The target is a bacterial core-binding (CB) domain-containing protein, possibly just one domain of it: MSPTELERYHRLYELHLTNLTLQGKRPATIDAYSRAVRRISEFFDRSPDTLSTTDLKNFFASLISTHSWSTVKLDRSGLQFFYCHTLNY

The starting binder is an antibody Fv: VH: EVQLVESGGGLVQPGGSLRLSCAASGFTSSFPAIHWVRQAPGKGLEWVASIVPFDGETSYADSVKGRFTISADTSKNTAYLQMNSLRAEDTAVYYCARDDIIRSTGVHIGLAYWGQGTLVTVSS VL: DIQMTQSPSSLSASVGDRVTITCRASQSIDYYLAWYQQKPGKAPKLLIYSADNLYSGVPSRFSGSRSGTDFTLTISSLQPEDFATYYCQQQYGGIATFGQGTKVEIK

Folding the sequences together gives this model.
């Protein structure tokens, strides 16, 4: 990840945490939804705002083979929150 | 310098009522949840209730549903447990605890801060 | 409801022993599990969060691990101050559930 992209990622990540807090999410939910963003970013070595629908499908295909269904469900919910509230998609 | 102080415990007859308070200091106003956890004499820990003060979302253990009400006053940094229709099996030390995250990462810590506990005795 | 089954309920050990305590969840809770220590007359203290992370100020002889729904607290070399009761707790899905506790006693 380039220095410029990394700086943007950190800003978006901090906004994600702020949005979770402002919506009154429980500590466990804040953790799960934050980990979802970290996991997909680490998977691609990219900020999640740069990812396509195909990229997301590939991520979840891999996640299903390596993680429990409860983890997959939480990651989906966390990423939906991020894209909806932080990126306004 | 984070501190939780419970108060309001005491002796009460079966069927009676009691209100516990949990006063918090040294916390930011954005802390996500407060829990009540009780411990009967010689027994283990039992979760009782939780509240997210910011939006008022509550949860209760089945053993207390309909009898206990958790609430919070964010202006006073205080949570309350209203206990009605008390029974002998409600006799316990009642702890309040803050459910917390690492602010910079969002990682869940759990119940890192506990009060000293307040004793509730229900006897006829 | 998620139930936490903790074992053993008690154990006797000597200073210097390696102690292992197990907690099993009735369904997947991922890594959302914490370990607490409680001494008589005192509030519980957090030891481990997120299954295997050491809380600030906790001695490094404490460690946590996870294998599926089985979670383990290990004390690598038991010290006199470690004689206490230990509890696991989950917070998956917004309801906190404690295990029954494990009392660690001096032999």
């Amino acid at each position: 990840m380039s220095p410029t992209e990394l700086e943007r990622y950190h800003r978006l990540y901090e906004l994600h945490l702020t949005n979770l807090t402002l919506q009154g999410k429980r500590p466990a939910t804040i953790d799960a939804y934050s980990r979802a963003v970290r996991r997909i970013s680490e998977f691609f070595d990219r900020s999640p705002d740069t990812l396509s629908t195909t990229d997301l499908k590939n991520f979840f295909a891999s996640l299903i083979s390596t993680h429990s269904w409860s983890t997959v469900k939480l990651d989906r919910s966390g990423l939906q929150f991020f894209y909806c509230h932080t990126l306004n998609y | 310098e984070v501190q939780l102080v419970e108060s309001g415990g005491g002796l009460v007859q079966p069927g009676g009522s009691l209100r516990l308070s949990c006063a918090a200091s040294g916390f930011t106003s954005s802390f996500p949840a407060i829990h009540w956890v009780r411990q009967a004499p010689g027994k283990g820990l039992e979760w009782v209730a939780s509240i997210v003060p910011f939006d008022g979302e509550t949860s209760y253990a089945d053993s207390v549903k309909g009898r206990f009400t958790i609430s919070a006053d964010t202006s006073k940094n205080t949570a309350y447990l209203q206990m009605n229709s008390l029974r002998a099996e409600d006799t316990a030390v009642y702890y309040c605890a803050r459910d917390d995250i690492i602010r910079s990462t969002g990682v869940h810590i759990g119940l890192a801060y506990w009060g000293q506990g307040t004793l509730v005795t229900v006897s006829s | 409801d998620i139930q936490m089954t903790q074992s053993p309920s008690s154990l006797s050990a000597s200073v210097g022993d390696r102690v292992t305590i197990t907690c099993r969840a009735s369904q997947s809770i991922d890594y959302y599990l914490a370990w607490y220590q409680q001494k008589p007359g005192k509030a519980p203290k957090l030891l481990i969060y997120s299954a295997d992370n050491l809380y600030s100020g906790v001695p490094s002889r404490f460690s946590g691990s996870r294998s599926g729904t089985d979670f383990t607290l290990t004390i690598s070399s038991l010290q006199p101050e470690d004689f206490a009761t230990y509890y696991c707790q989950q917070q998956y899905g917004g309801i906190a559930t404690f295990g029954q506790g494990t009392k660690v006693e001096i032999k």

HC and LC mark the binder's heavy and light chains, each numbered sequentially. The site centers on the target's G24–R26 loop and the helix that follows, including P27, D31 and R35. HC CDR-H2 meets the loop, HC CDR-H3 covers the start of the helix, and the LC reaches across to another helix bearing target S70, T71 and L74. All structures and binding outcomes here are computed predictions, with nothing measured in an assay.

Design 1 makes two edits to the starting binder, HC P32L and LC Y92G. The proline rests against target P27, and the tyrosine against target L74. Introduce the pair and what you get is a large decline in predicted binding. No reliable pose emerges. Removing the aromatic ring plausibly leaves target L74 uncovered, but the proline edit could be responsible too.

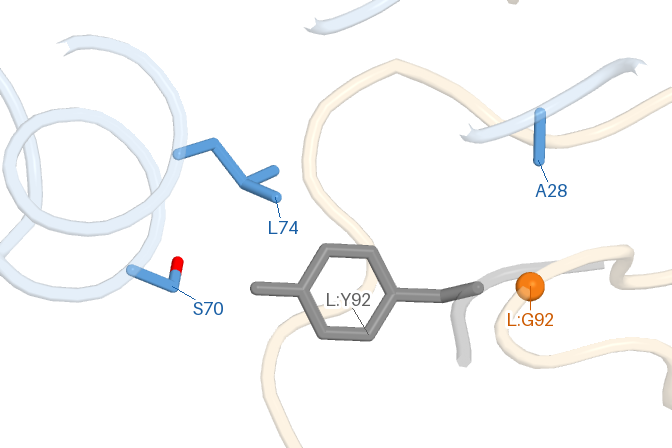
LC Y92G overlaid on the earlier pose near target A28, S70 and L74, with the old side chain gray, the new one orange and target residues blue. Here and below, any dashes link polar atoms that lie close in one sampled model; the text counts only contacts that most of the models share.

Design 2 tries HC H108F. The histidine lies against target P27, A28 and D31, and its backbone hydrogen bonds to that aspartate. Predicted affinity comes back sharply down, and the binder cannot be placed with confidence. Phenylalanine offers the same backbone, so this partly charged spot probably prefers the smaller, polar ring.

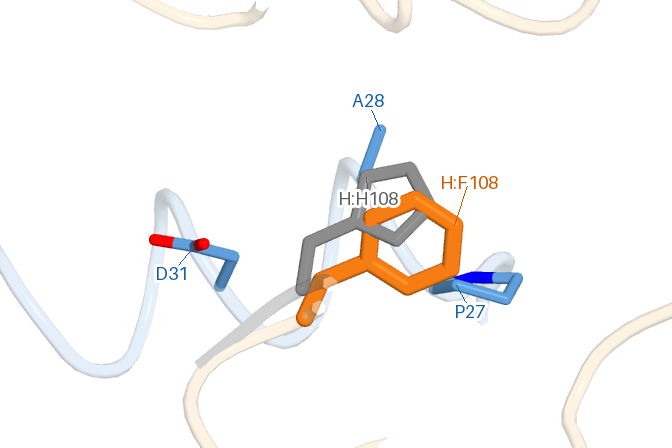
HC H108F overlaid on the earlier pose, with target P27, A28 and D31.

Design 3 combines HC F54E and HC D99I. The phenylalanine touches target L22 and G24, while the aspartate touches target P27. The combination is likely a setback for modelled binding. The binder adopts a different pose, with HC E54 near the like charge of target E42 and HC I99 only grazing target T66. Neither recovers the old packing, and either edit may have caused the move.

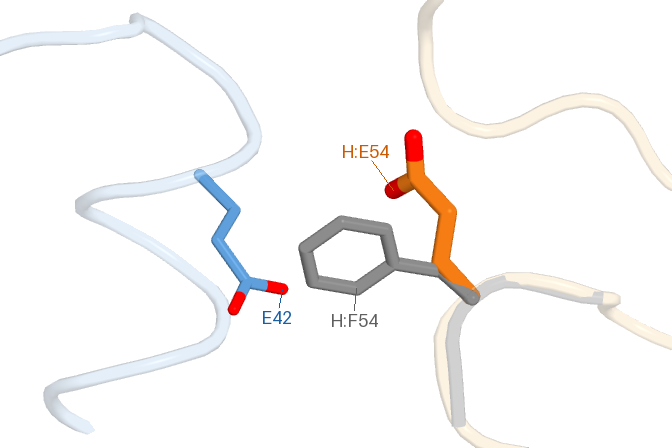
HC F54E near target E42, with the old binder superimposed on the new pose.

Design 4 brings LC D30E and LC G94N. The aspartate hydrogen bonds to target T71, and the glycine just brushes target R26. This design is predicted to be about indistinguishable from the running best, so the starting binder stays. LC E30 keeps the hydrogen bond and adds packing against target T71, while LC N94 remains marginal. HC P32 loses touch with target P27, so small gains and losses may cancel.

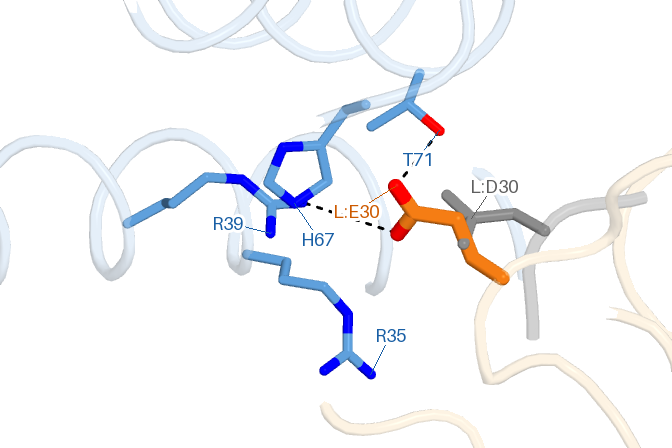
LC D30E with target R35, R39, H67 and T71.

Design 5 pairs HC V52D with HC T105Y. The valine sits against target G24 and R26, and the threonine's backbone hydrogen bonds to target Y13 and R38. Incorporating both is expected to reduce affinity greatly. There is no dependable pose to inspect. Burying a charge against the loop could be costly, as could fitting a bulky ring into the threonine's place.

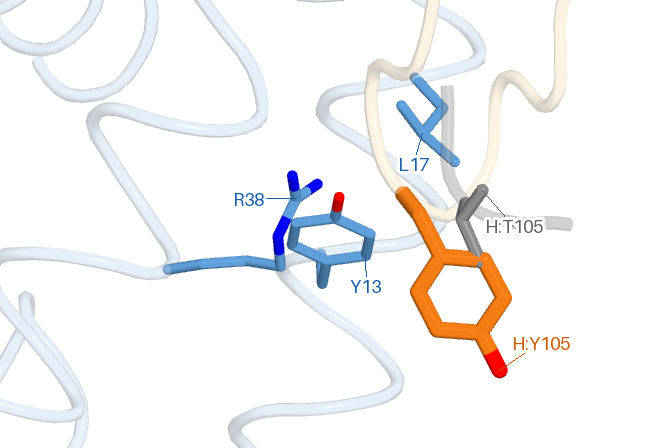
HC T105Y overlaid on the earlier pose, with target Y13, L17 and R38.

Design 6 makes the edit HC D100E, at a CDR-H3 residue that hardly reaches target P27. Following this edit, predicted binding is enhanced, and the design becomes the running best. HC E100 has no lasting target contact. Meanwhile HC S50 and HC S59 lose their hydrogen bonds to target R26, and HC F54 leaves target G24. The contacts do not explain the gain, though the longer acidic side chain might suit the shape of its own loop.

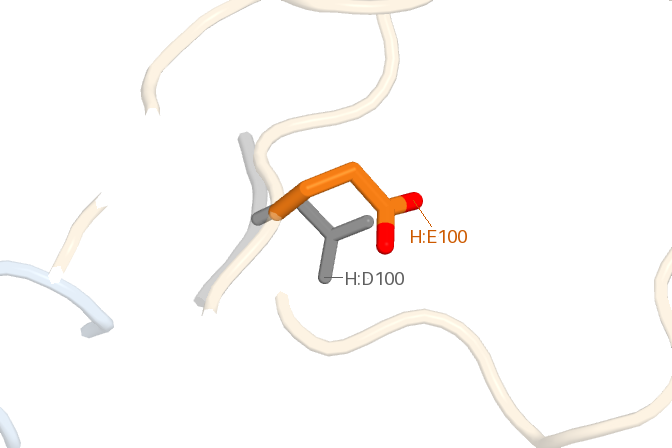
HC D100E, with no target residue close enough to draw.

Design 7 adds HC S29D and HC I34M, at CDR-H1 positions with no steady hold on the target. Introduce them and you get an improvement in computed binding, so both carry forward. Neither new residue engages the target, but contacts shift elsewhere. HC E57 gains a backbone-to-backbone hydrogen bond with target G24, HC S59 regains its bond to target R26, and LC S28 bonds to target S70. In exchange, HC F54 leaves target L22, HC I101 leaves target I30, and LC D30 loses a salt bridge to target R35. The benefit seems indirect and cannot be assigned to either edit.

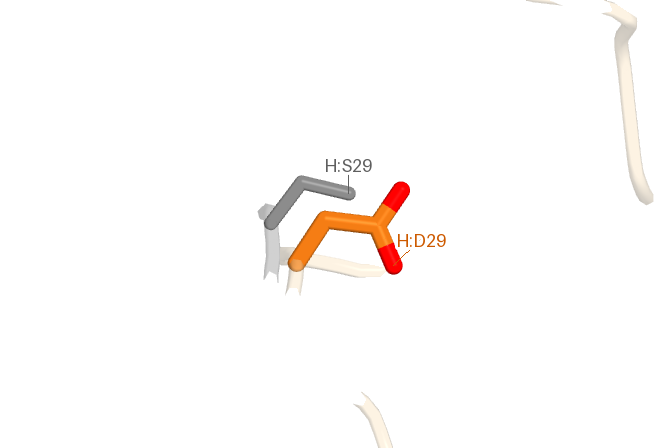
HC S29D, with no target residue within drawing range.

Design 8 applies HC D29S, restoring the serine, together with LC I95T. Neither outgoing residue keeps contact with the target. Predicted affinity is up, making this the running best, with HC D100E and HC I34M retained. The new residues also stay off the target. However, LC D30 recovers its salt bridge to target R35 and leans on target L74, while target R26 trades its hydrogen bond with HC S59 for one with the HC T58 backbone. The aspartate at HC 29 is evidently dispensable here, although the two edits' effects remain entangled.

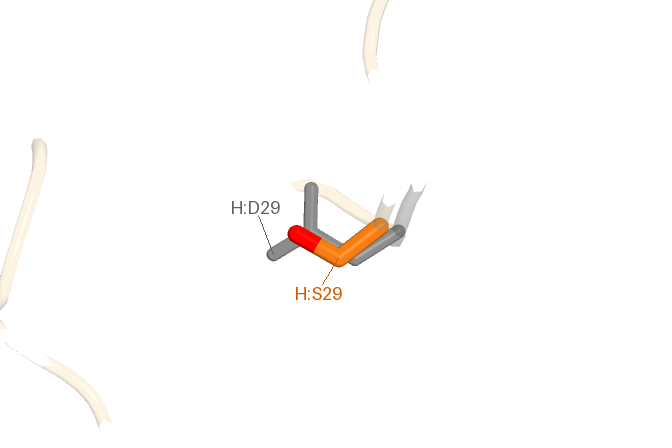
HC D29S, with no target residue near enough to show.

Design 9 tests HC V52Y, where the valine now nestles against target G24, K25 and R26. The edit is likely a major setback for predicted binding. No trustworthy pose is found. Together with the aspartate in design 5, this suggests that the target loop needs a compact, nonpolar partner here.

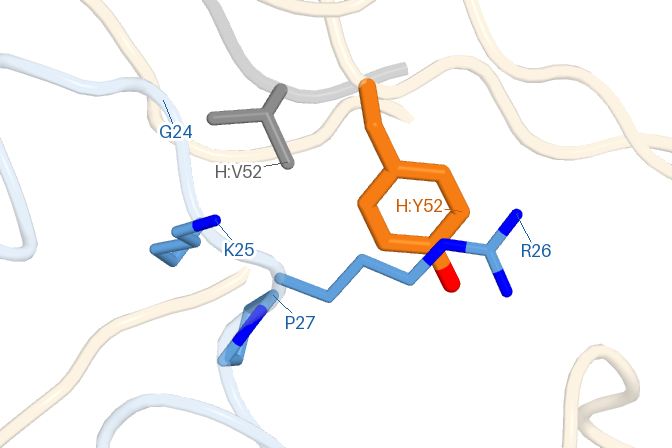
HC V52Y with target G24, K25, R26 and P27.

Design 10 tries HC T105N, replacing a threonine whose backbone hydrogen bonds to target Y13. It is predicted to bind far more loosely than the running best. Asparagine keeps that bond, and LC Y31 gains one to target R35. Yet HC T58 loses its bond to target R26, LC D30 leaves target L74, and LC Y32 leaves target A28. Threonine's small, branched side chain may help set the loop's shape and thus how the whole Fv sits.

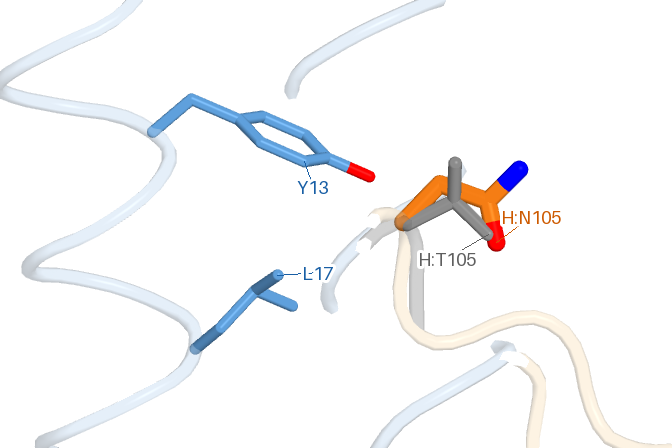
HC T105N with target Y13 and L17.

Design 11 makes the edit HC V107A. The valine only skims target D31 and R38. Incorporating alanine is expected to reduce affinity. The shorter side chain still skims target D31 but no longer reaches target R38, and the HC T58 bond to target R26 disappears. Even a residue with so little contact may help support CDR-H3.

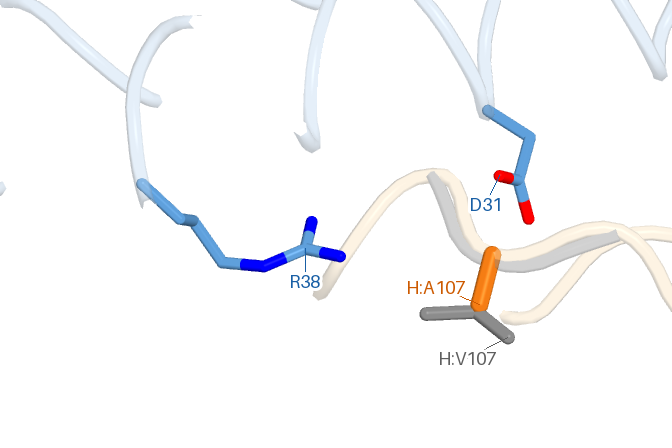
HC V107A with target D31 and R38.

Design 12 joins HC T105S and LC G94T. Both old residues hydrogen bond through their backbones, the threonine to target Y13 and the glycine to target R26. Following these edits, modelled binding is greatly reduced. The HC S105 backbone bonds to target Y13 and R38, while LC T94 rests against target R26 without the hydrogen bond. Packing is lost between HC V52 and target K25, LC D30 and target L74, and LC Y32 and target A28. The LC packing losses echo design 10, which hints at a role for the HC threonine, but replacing the flexible glycine may matter as well.

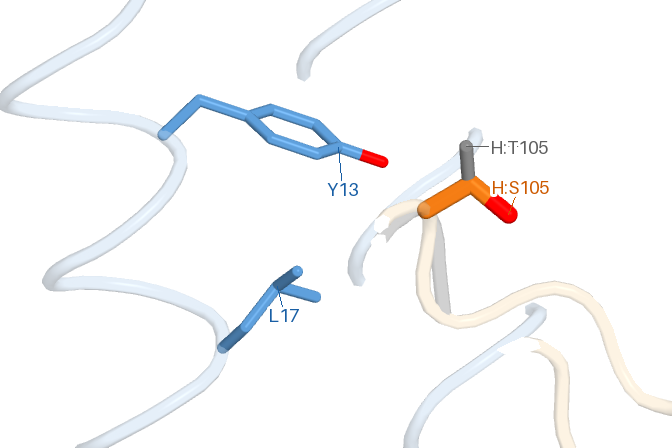
HC T105S with target Y13 and L17.

Design 13 combines HC H108D and LC Y31R. The histidine covers target P27, A28 and D31, while the tyrosine hydrogen bonds to target D31 and lies against it and target R35. Introduce these and what you get is a steep decline in predicted binding. The pose is left uncertain. Aspartate could repel target D31, and arginine could repel target R35, though neither effect is tested alone.

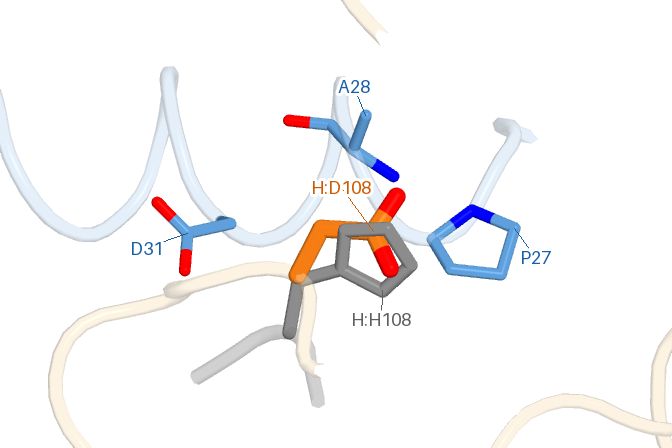
HC H108D overlaid on the earlier pose, with target P27, A28 and D31.

Design 14 brings HC E57Q and LC I29K. The glutamate runs along target G24 to R26, hydrogen bonding to that loop's backbone and forming a salt bridge with its arginine. The isoleucine grazes target S70. Computed affinity is far down. In a changed pose, HC Q57 touches target H67, and LC K29 has no stable partner on the target. Losing the salt bridge is a tempting explanation, but the LC edit may also contribute.

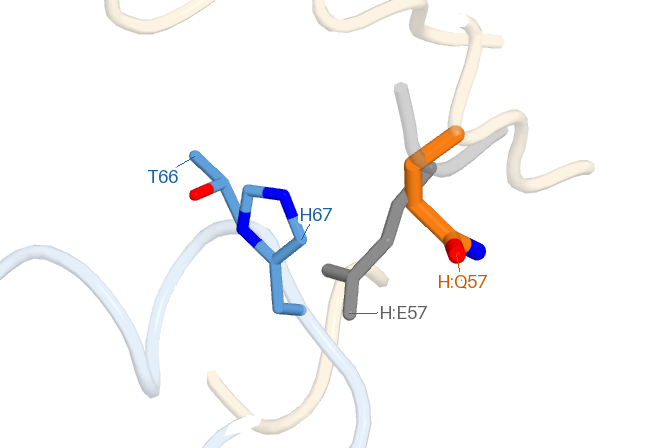
HC E57Q near target T66 and H67, with the old binder superimposed on the new pose.

Design 15 tests LC I29T alone, at the isoleucine that grazes target S70. The edit is likely a large setback for predicted binding. The threonine makes no steady target contact. HC T105 gains a backbone bond to target R38, but LC D30 loses target R35 and L74, and LC Y31 loses its hydrogen bond to target D31. Isoleucine probably anchors CDR-L1 from within, a job that would suit neither threonine nor the lysine of design 14.

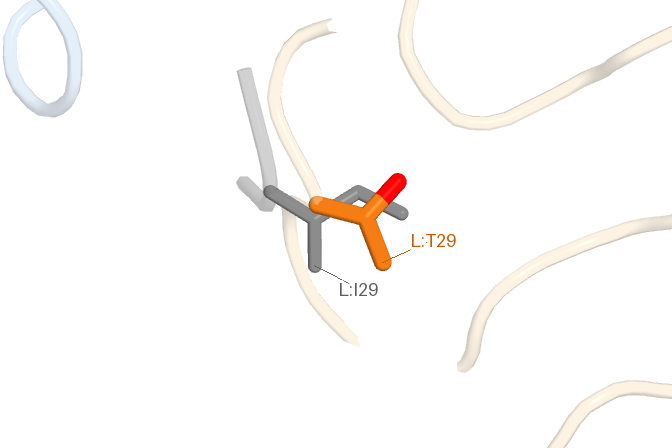
LC I29T, with no target residue close enough to draw.

The overall best is design 8, which carries HC I34M, HC D100E and LC I95T. Its interface is confidently modelled, and it is predicted to bind far better than the start. Its sequence is: VH: EVQLVESGGGLVQPGGSLRLSCAASGFTSSFPAMHWVRQAPGKGLEWVASIVPFDGETSYADSVKGRFTISADTSKNTAYLQMNSLRAEDTAVYYCARDEIIRSTGVHIGLAYWGQGTLVTVSS VL: DIQMTQSPSSLSASVGDRVTITCRASQSIDYYLAWYQQKPGKAPKLLIYSADNLYSGVPSRFSGSRSGTDFTLTISSLQPEDFATYYCQQQYGGTATFGQGTKVEIK

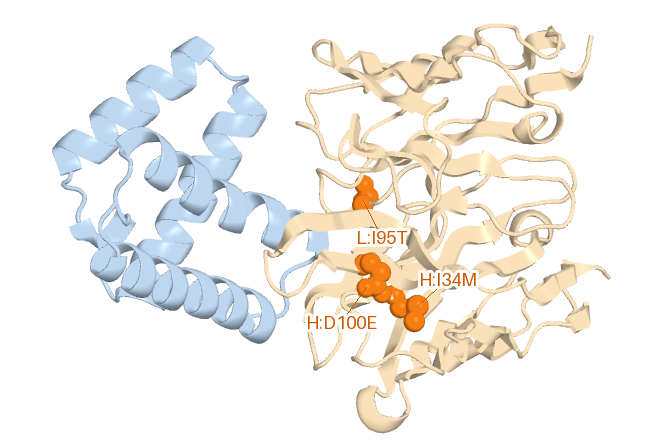
The whole final complex, with the target pale blue, the binder pale orange and side chains that differ from the start as orange spheres.

Against this target, the predictions favor keeping the central contacts and editing around them, since none of the retained edits steadily touches the target. At the target's G24–R26 loop, they favor compact, nonpolar HC V52 and acidic HC E57, with backbone bonds from HC T58 and LC G94. Target P27 is enclosed by HC A33, D99, I101 and the polar ring of HC H108. Along the helices, LC Y31 and Y32 supply aromatic packing and hydrogen bonds to target D31, acidic LC D30 pairs with target R35, and LC Y92 covers target S70 and L74.

The predictions also favor branched side chains at HC T105, HC V107 and LC I29, probably as loop supports. They disfavor a bulky ring at HC 52, phenylalanine at HC 108 and, less certainly, new charges beside like charges on the target.